# A nanobody against a HIT domain-containing protein

The nanobody in this study covered a surface where several strands meet their flanking loops on a HIT domain-containing protein. The site combined exposed hydrophobic side chains with a cluster of histidines and a few charged residues.

Target sequence: MGTLGAGPEEEILSPVLGQAPTHFLVVPKAHISSVAGVDESNQATVGHIFTVIAKLCKELELDSYRVVSNIGDQAGQSVPHLHFHVLSGRDMTWPPG

Starting nanobody: EVQLQESGGGLVQAGGSLRLSCAASGRTDGIFFTGWFRQAPGKEREFVAEILTGRGSTYYADSVKGRFTISRDNAKNTVYLQMNSLKPEDTAVYYCAAADAYDDRYQYWGQGTQVTVSS

The two are predicted to dock like this:
Amino acid sequence: MGTLGAGPEEEILSPVLGQAPTHFLVVPKAHISSVAGVDESNQATVGHIFTVIAKLCKELELDSYRVVSNIGDQAGQSVPHLHFHVLSGRDMTWPPG
Amino acid sequence: EVQLQESGGGLVQAGGSLRLSCAASGRTDGIFFTGWFRQAPGKEREFVAEILTGRGSTYYADSVKGRFTISRDNAKNTVYLQMNSLKPEDTAVYYCAAADAYDDRYQYWGQGTQVTVSS
């Protein structure tokens, strides 16, 4: 089994279409509406998601990357399920939007 | 461009069942969520259910948990909403929607199919 495979608590979408040369999503299987829905009852799920991101990026040898999650209409959220974009492989601009 | 076509709506008695279909066509390779929303007269559109394209993880609004099931047939690019134990409160226009990774939002919407549950 490859180290890039999703575990039982998350799904990982490979970059078929992307905003960067490397673009993948990490999505907890547990339903949390967005970062705004994180509290003490579900914070462990979020911590796990960030450990998955860190491990995947080390295994993919990504030295630099940006992690994005959108909250609310003005930030571009319309999918009511927490997910994190991981973007790498090009210079990332600032400001981000 | 992605096009979504709903079907399967109709009139049903309370306690009955319906299955809605959402057929997707066009450039579907970037879609990561497909979902169902509904809008009753005089109310705001509300989320019903969604399915993740990858392993098919599903999520439901509390009001439909245990009664509705969302599923996907990848070969047909079709998502289904099986609605059981229907209540008059489920009466609404049901919309299929799809989200892609470029926009990170439900950008594509069908035209809606009417579901009417009589008492």

Numbering runs sequentially along each chain, without an antibody scheme. All structures and binding outcomes came from computed models of the complex rather than from measurements. Each mutant was compared with the parent sequence, meaning the best design up to that point, and substitutions always refer to the nanobody.

## CDR1 and CDR2 over the target's strands and loops

R27→L/D29→V gave a poorer predicted binder. In the parent sequence, binder R27 had grazed target L17 and D29 had rested against target V16. Hydrophobic replacements might seem suited to those neighbors, but the mutant could not be placed reliably on the target, leaving the cause unclear.

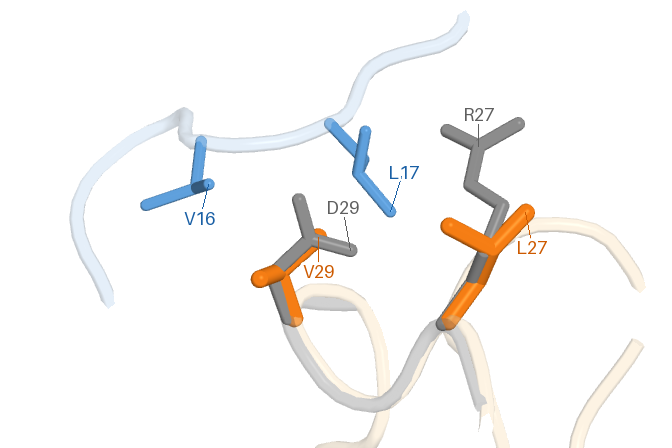
R27→L/D29→V near target V16 and L17, with the mutant laid onto the earlier pose; old side chains are gray, new ones orange and target residues blue. Dashes in these pictures mark polar contacts in a single prediction; some don't hold up in repeat predictions, and the text doesn't count them.

With E50→D, predicted affinity was higher. The glutamate had only brushed target V79, P80 and H81, whereas the aspartate lay against H81 and hydrogen-bonded to it. Binder F47 also gained contact with H81. The shorter side chain probably placed its carboxylate at a better distance from the imidazole ring. This mutant became the parent sequence.

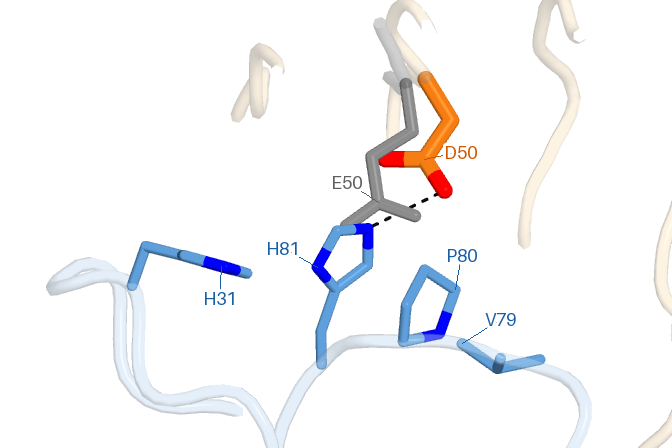
E50→D beside target H31, V79, P80 and H81.

F33→S/S57→D was strongly disfavored by the calculation and had no dependable pose. Binder F33 had covered target V79 and H81, and S57 had hydrogen-bonded to target E11. Setting an aspartate beside that glutamate may have caused repulsion, although the loss of nonpolar surface at 33 could also have contributed.

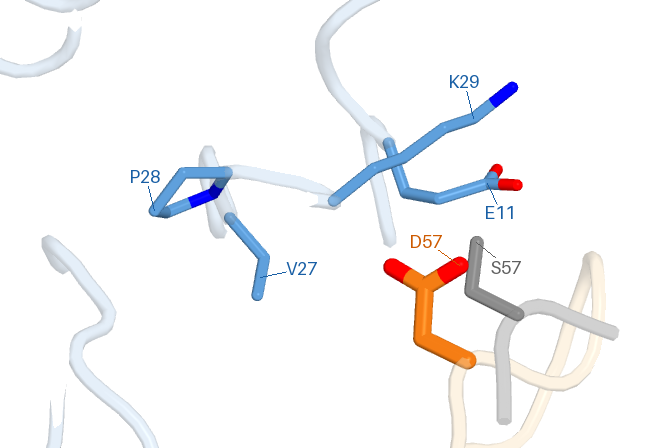
S57→D near target E11, V27, P28 and K29.

## CDR3 and its neighbors around the histidines

A101→V/Y106→F was inferior by the score. The valine kept alanine's contact with target P15 and added target H23, while F106 preserved the tyrosine's backbone hydrogen bond to target S78 and its contact with V79. Elsewhere, binder F32 lost touch with target L13, and D104 stopped packing against target H83. Those changes may have outweighed the added contact.

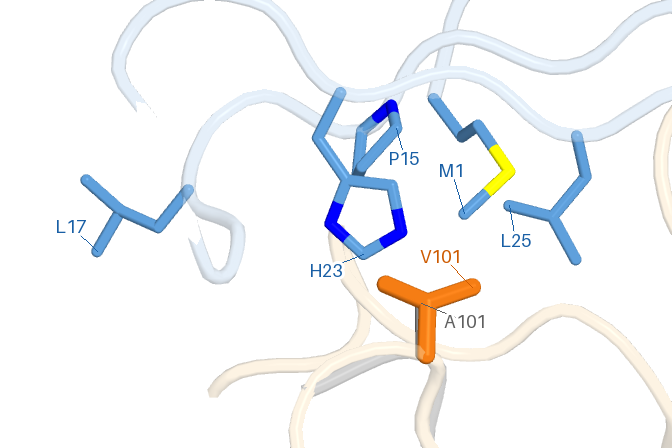
A101→V among target M1, P15, L17, H23 and L25.

R55→G/A101→I brought a predicted gain. Where alanine had met target P15, isoleucine reached M1, H23 and L25, and binder Y102 took up the contact with P15. Glycine gave up most of the arginine's contact with target E11 but removed a positive charge that had started out near target K29. Fuller packing and reduced repulsion were both plausible benefits, despite some contacts lost by binder D29, F32 and F47. Both substitutions were carried forward.

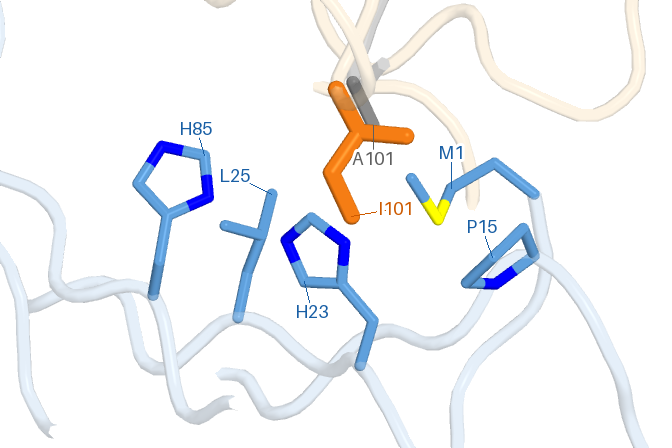
A101→I among target M1, P15, H23, L25 and H85.

Predicted affinity was lower for F33→Y/D104→S. The tyrosine covered target V79 and H81 as phenylalanine had. The serine retained hydrogen bonds to target N70, H83 and H85 and added backbone bonds to S78 and V79, but no longer packed against H85. A neutral hydroxyl may have suited the histidines less well than a carboxylate, though the tyrosine's effect was not separated.

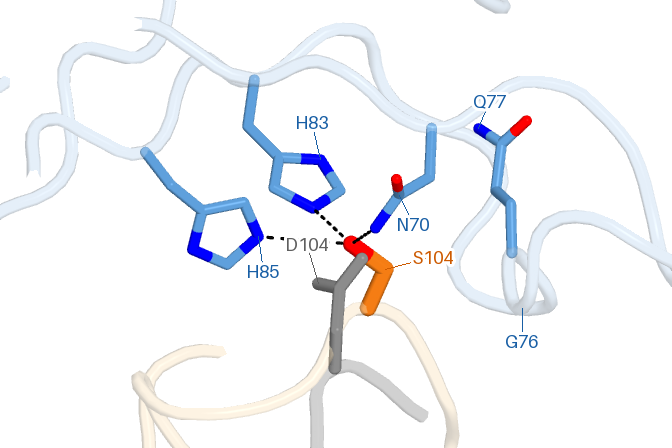
D104→S with target N70, G76, Q77, H83 and H85.

## CDR1 and the hydrophobic strand surface

D29→N left predicted affinity essentially unchanged. The backbone hydrogen bond to target M1 persisted, and asparagine added a bond to the backbone of target P15. An exposed hydrogen bond often gains little over one with water, which may explain the tie. The parent sequence kept D29.

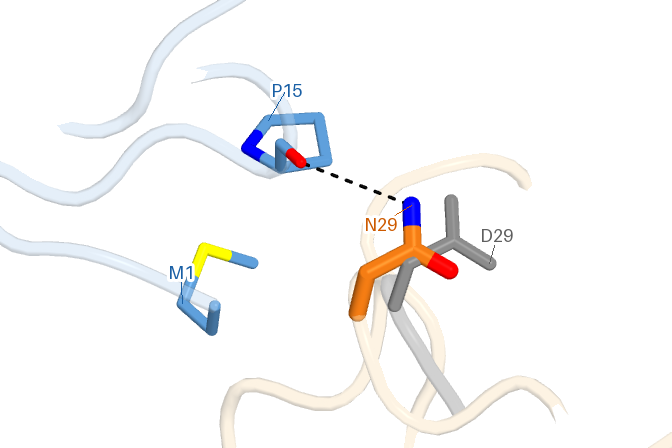
D29→N beside target M1 and P15.

F32→W/D104→Y produced a large predicted loss. Binder F32 had sat among target M1, L25, V79 and H83; tryptophan exchanged M1 for L13 and V27. Tyrosine still touched target H85 but lost the aspartate's hydrogen bonds to N70, H83 and H85. The whole nanobody shifted, suggesting that the larger rings did not fit the original arrangement.

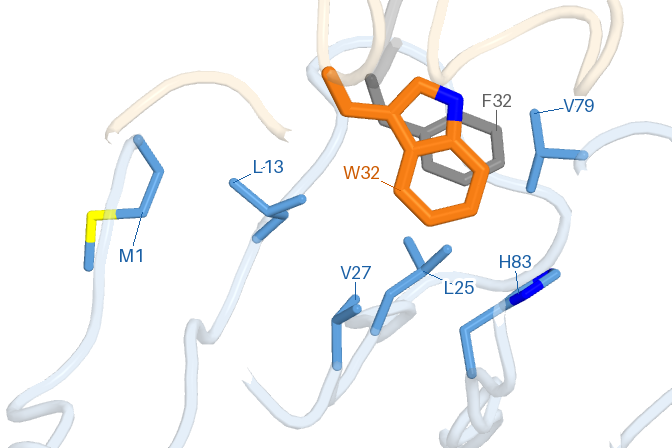
F32→W among target M1, L13, L25, V27, V79 and H83.

The calculation also disfavored F32→W/G54→N. Tryptophan again left target M1 and reached V27, which binder L52 no longer contacted. Glycine had lightly touched target T3 and L13, while asparagine found no consistent partner. The indole may simply have displaced a useful neighbor, but either substitution could have been responsible.

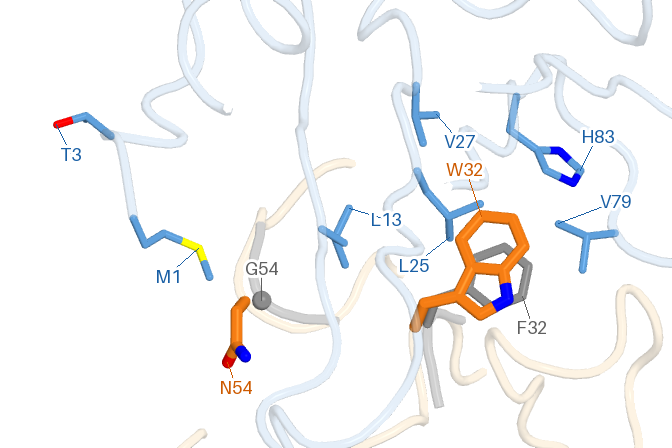
F32→W/G54→N with target M1, T3, L13, L25, V27, V79 and H83.

## The histidine cluster and the adjoining rim

D104→S alone was a poorer predicted binder. As before, serine kept the hydrogen bonds to target N70, H83 and H85, added backbone bonds to S78 and V79, and lost the packing against H85. This isolated a cost at binder position 104 and suggested that aspartate's charge or shape mattered beyond its ability to form hydrogen bonds.

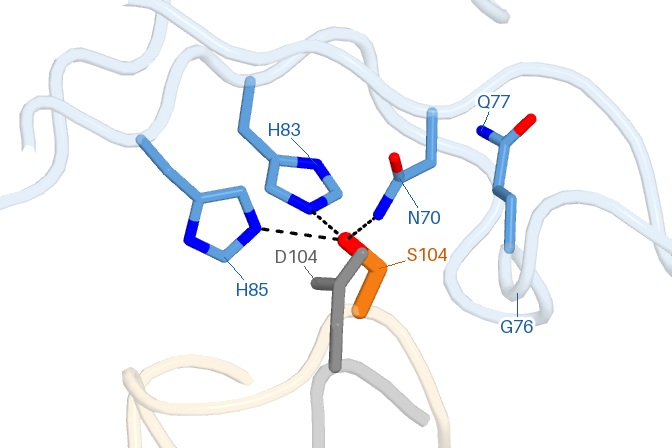
D104→S near target N70, G76, Q77, H83 and H85.

For L52→I, the score was about level. Both isomers lay against target E11, L13 and V27, and binder F47 regained contact with target H81. This patch apparently accepted either branching pattern, and the parent sequence retained leucine.

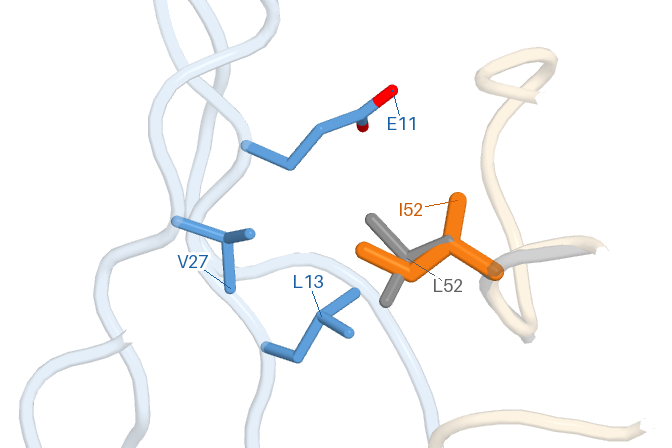
L52→I against target E11, L13 and V27.

G30→S was favored by the calculation and joined the parent sequence. Glycine and serine each made only glancing contact with target M1 and P15, so the contacts did not explain the result. Serine may have steadied CDR1 by limiting its backbone freedom.

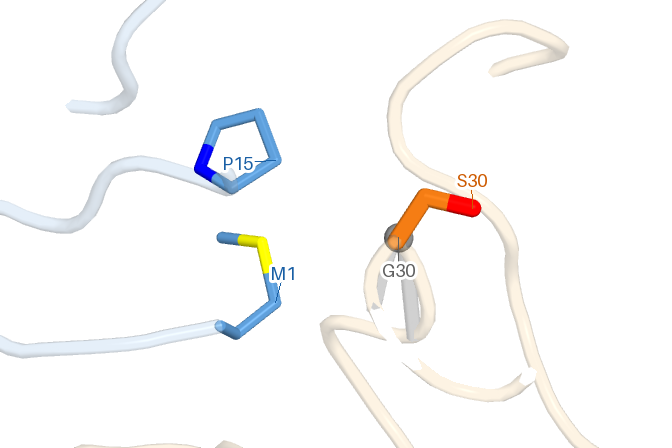
G30→S near target M1 and P15.

F33→T/Y59→F was superior by the score. Threonine kept contact with target V79 but released H81. Phenylalanine lost the tyrosine's hydrogen bond to the backbone of target P28, yet remained against H31 and H81 and added K29. Binder F32 gained contact with V79, while the backbones of binder G55 and Y60 bonded to target E11 and H31, respectively. The smaller side chains may together have let CDR2 settle closer, and both were kept.

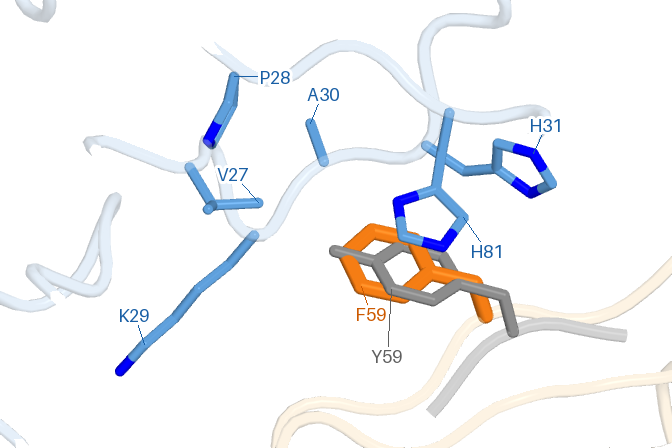
Y59→F with target V27, P28, K29, A30, H31 and H81.

## The CDR2 turn beside target E11

Predicted affinity was much lower with G54→I/I101→A. Isoleucine at 54 pressed on target L13, which glycine had merely skimmed. At 101, alanine retained only target P15, giving up M1, H23, F24 and L25. Binder D29, F32 and T53 also lost target M1. The emptied hydrophobic site was a likely cost, but crowding at 54 could have been another.

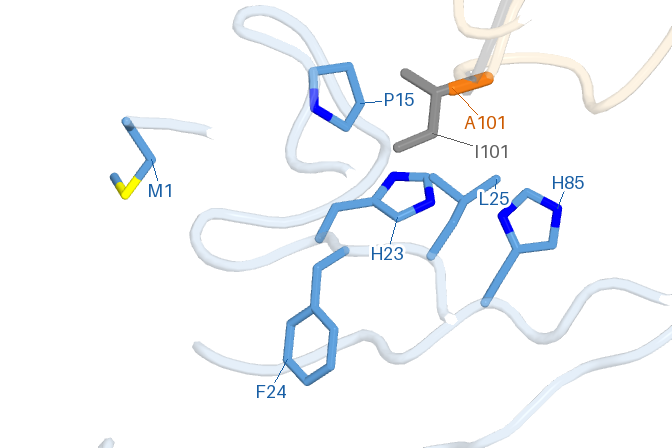
I101→A among target M1, P15, H23, F24, L25 and H85.

G55→S caused a large predicted loss. Serine bonded to target E11 through its side chain, replacing glycine's backbone bond. However, binder G56 lost its own backbone bond to E11, F59 left target K29, and Y60 lost its bond to target H31. In this parent sequence, the turn probably relied on a conformation most accessible to glycine.

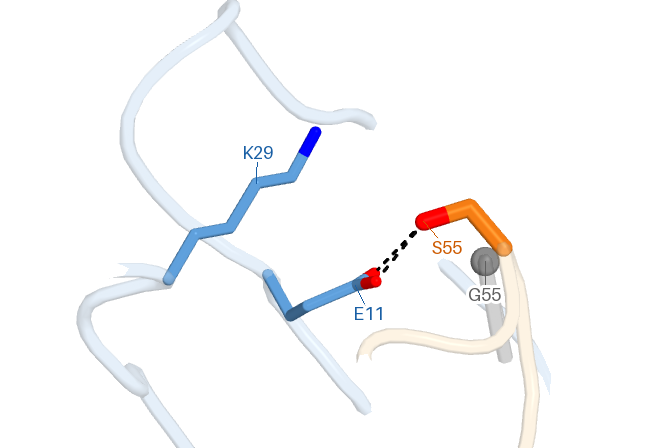
G55→S beside target E11 and K29.

G54→R was likewise a far poorer predicted binder. Arginine offered a charge complementary to target E11 but, like glycine, only brushed E11 and L13. Once more, binder G56 lost its bond to E11 and F59 lost target K29. Every mutant with a side chain at 54 had scored lower, consistent with a turn that needed glycine's flexibility or small size.

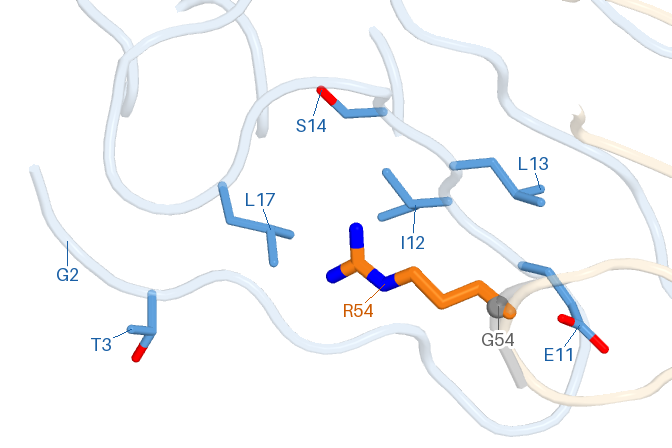
G54→R with target T3, E11, L13 and their neighbors.

## Around the target's S78–H81 loop

D50→T/Y106→Q was disfavored by the calculation. Threonine lost the aspartate's hydrogen bond and packing with target H81, and glutamine lost the tyrosine's hold on target S78 and V79. Neither found a stable partner. New backbone bonds from binder D104 to target S78 and from R105 to target G76 apparently did not compensate.

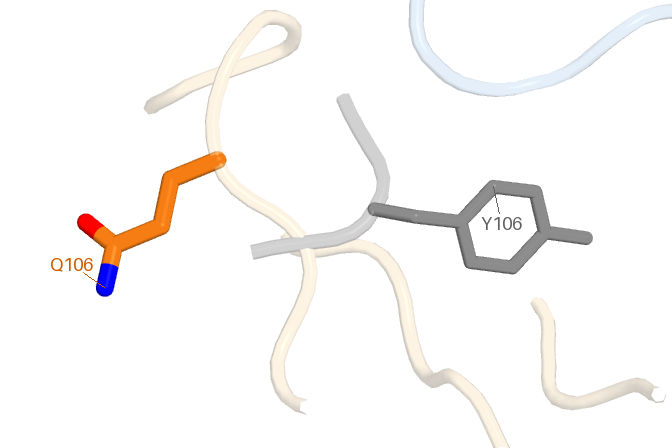
Y106→Q, with the earlier binder laid onto the new pose and no target residue close enough to be drawn.

S57→F/F59→L resulted in a predicted loss. F57 abandoned the serine's hydrogen bonds to target E11 and instead covered K29, H31 and H81, where F59 had been. L59 lay against target H31 and P80. Binder D50 lost H81 and G55 lost its bond to E11, so moving the aromatic ring seemed to sacrifice polar anchors on both sides.

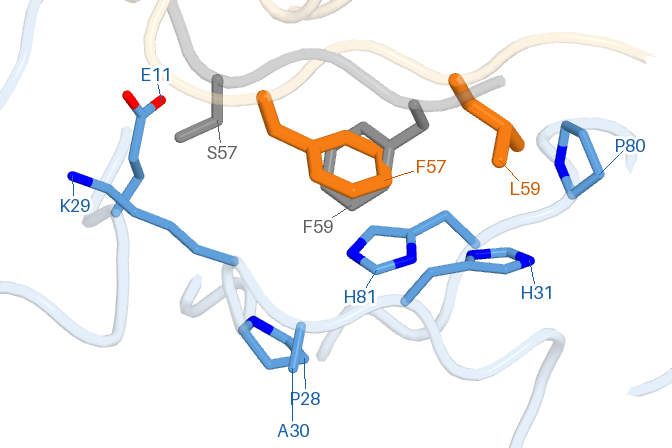
S57→F/F59→L with target E11, K29, H31, P80, H81 and their neighbors.

## What the predictions favor on this surface

The best design carried G30→S/F33→T/E50→D/R55→G/Y59→F/A101→I. It had a confidently modelled interface and was a far better predicted binder than the starting nanobody.

Best design: EVQLQESGGGLVQAGGSLRLSCAASGRTDSIFTTGWFRQAPGKEREFVADILTGGGSTFYADSVKGRFTISRDNAKNTVYLQMNSLKPEDTAVYYCAAADIYDDRYQYWGQGTQVTVSS

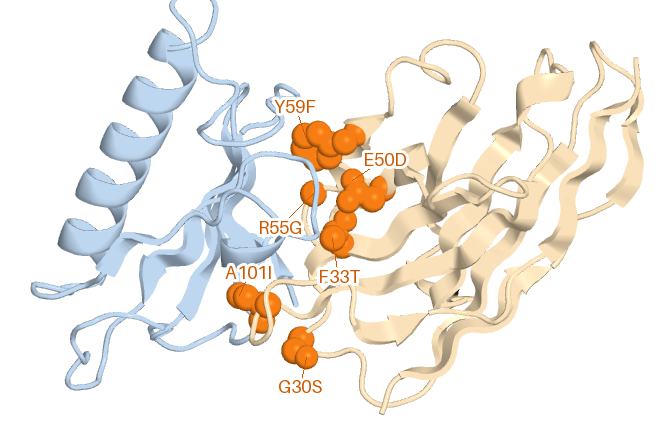
The final complex, with the target pale blue, the binder pale orange and side chains that differ from the start shown as orange spheres.

The predictions favored short acidic side chains facing the histidines: binder D50 at target H81, and D104 at target N70, H83 and H85. Hydrophobic coverage came from binder F32 over target M1, L25 and V79, I101 over target P15 and H23–L25, and leucine or isoleucine at 52 over target L13 and V27. Binder T33 and Y106 contacted target V79, and F59 covered target K29, H31 and H81, although these binder positions were only varied in pairs. At the rim, serine was preferred to glycine at binder position 30.

Around target E11, the calculation favored a compact CDR2 turn, with G54, G55 and S57 letting backbone groups and a small hydroxyl supply the hydrogen bonds. It argued against adding side chains at 54 or 55 or removing the carboxylate at 104. On the weaker evidence of paired substitutions, it also disfavored tryptophan at 32, an acidic or bulky residue at 57, and a return to alanine at 101.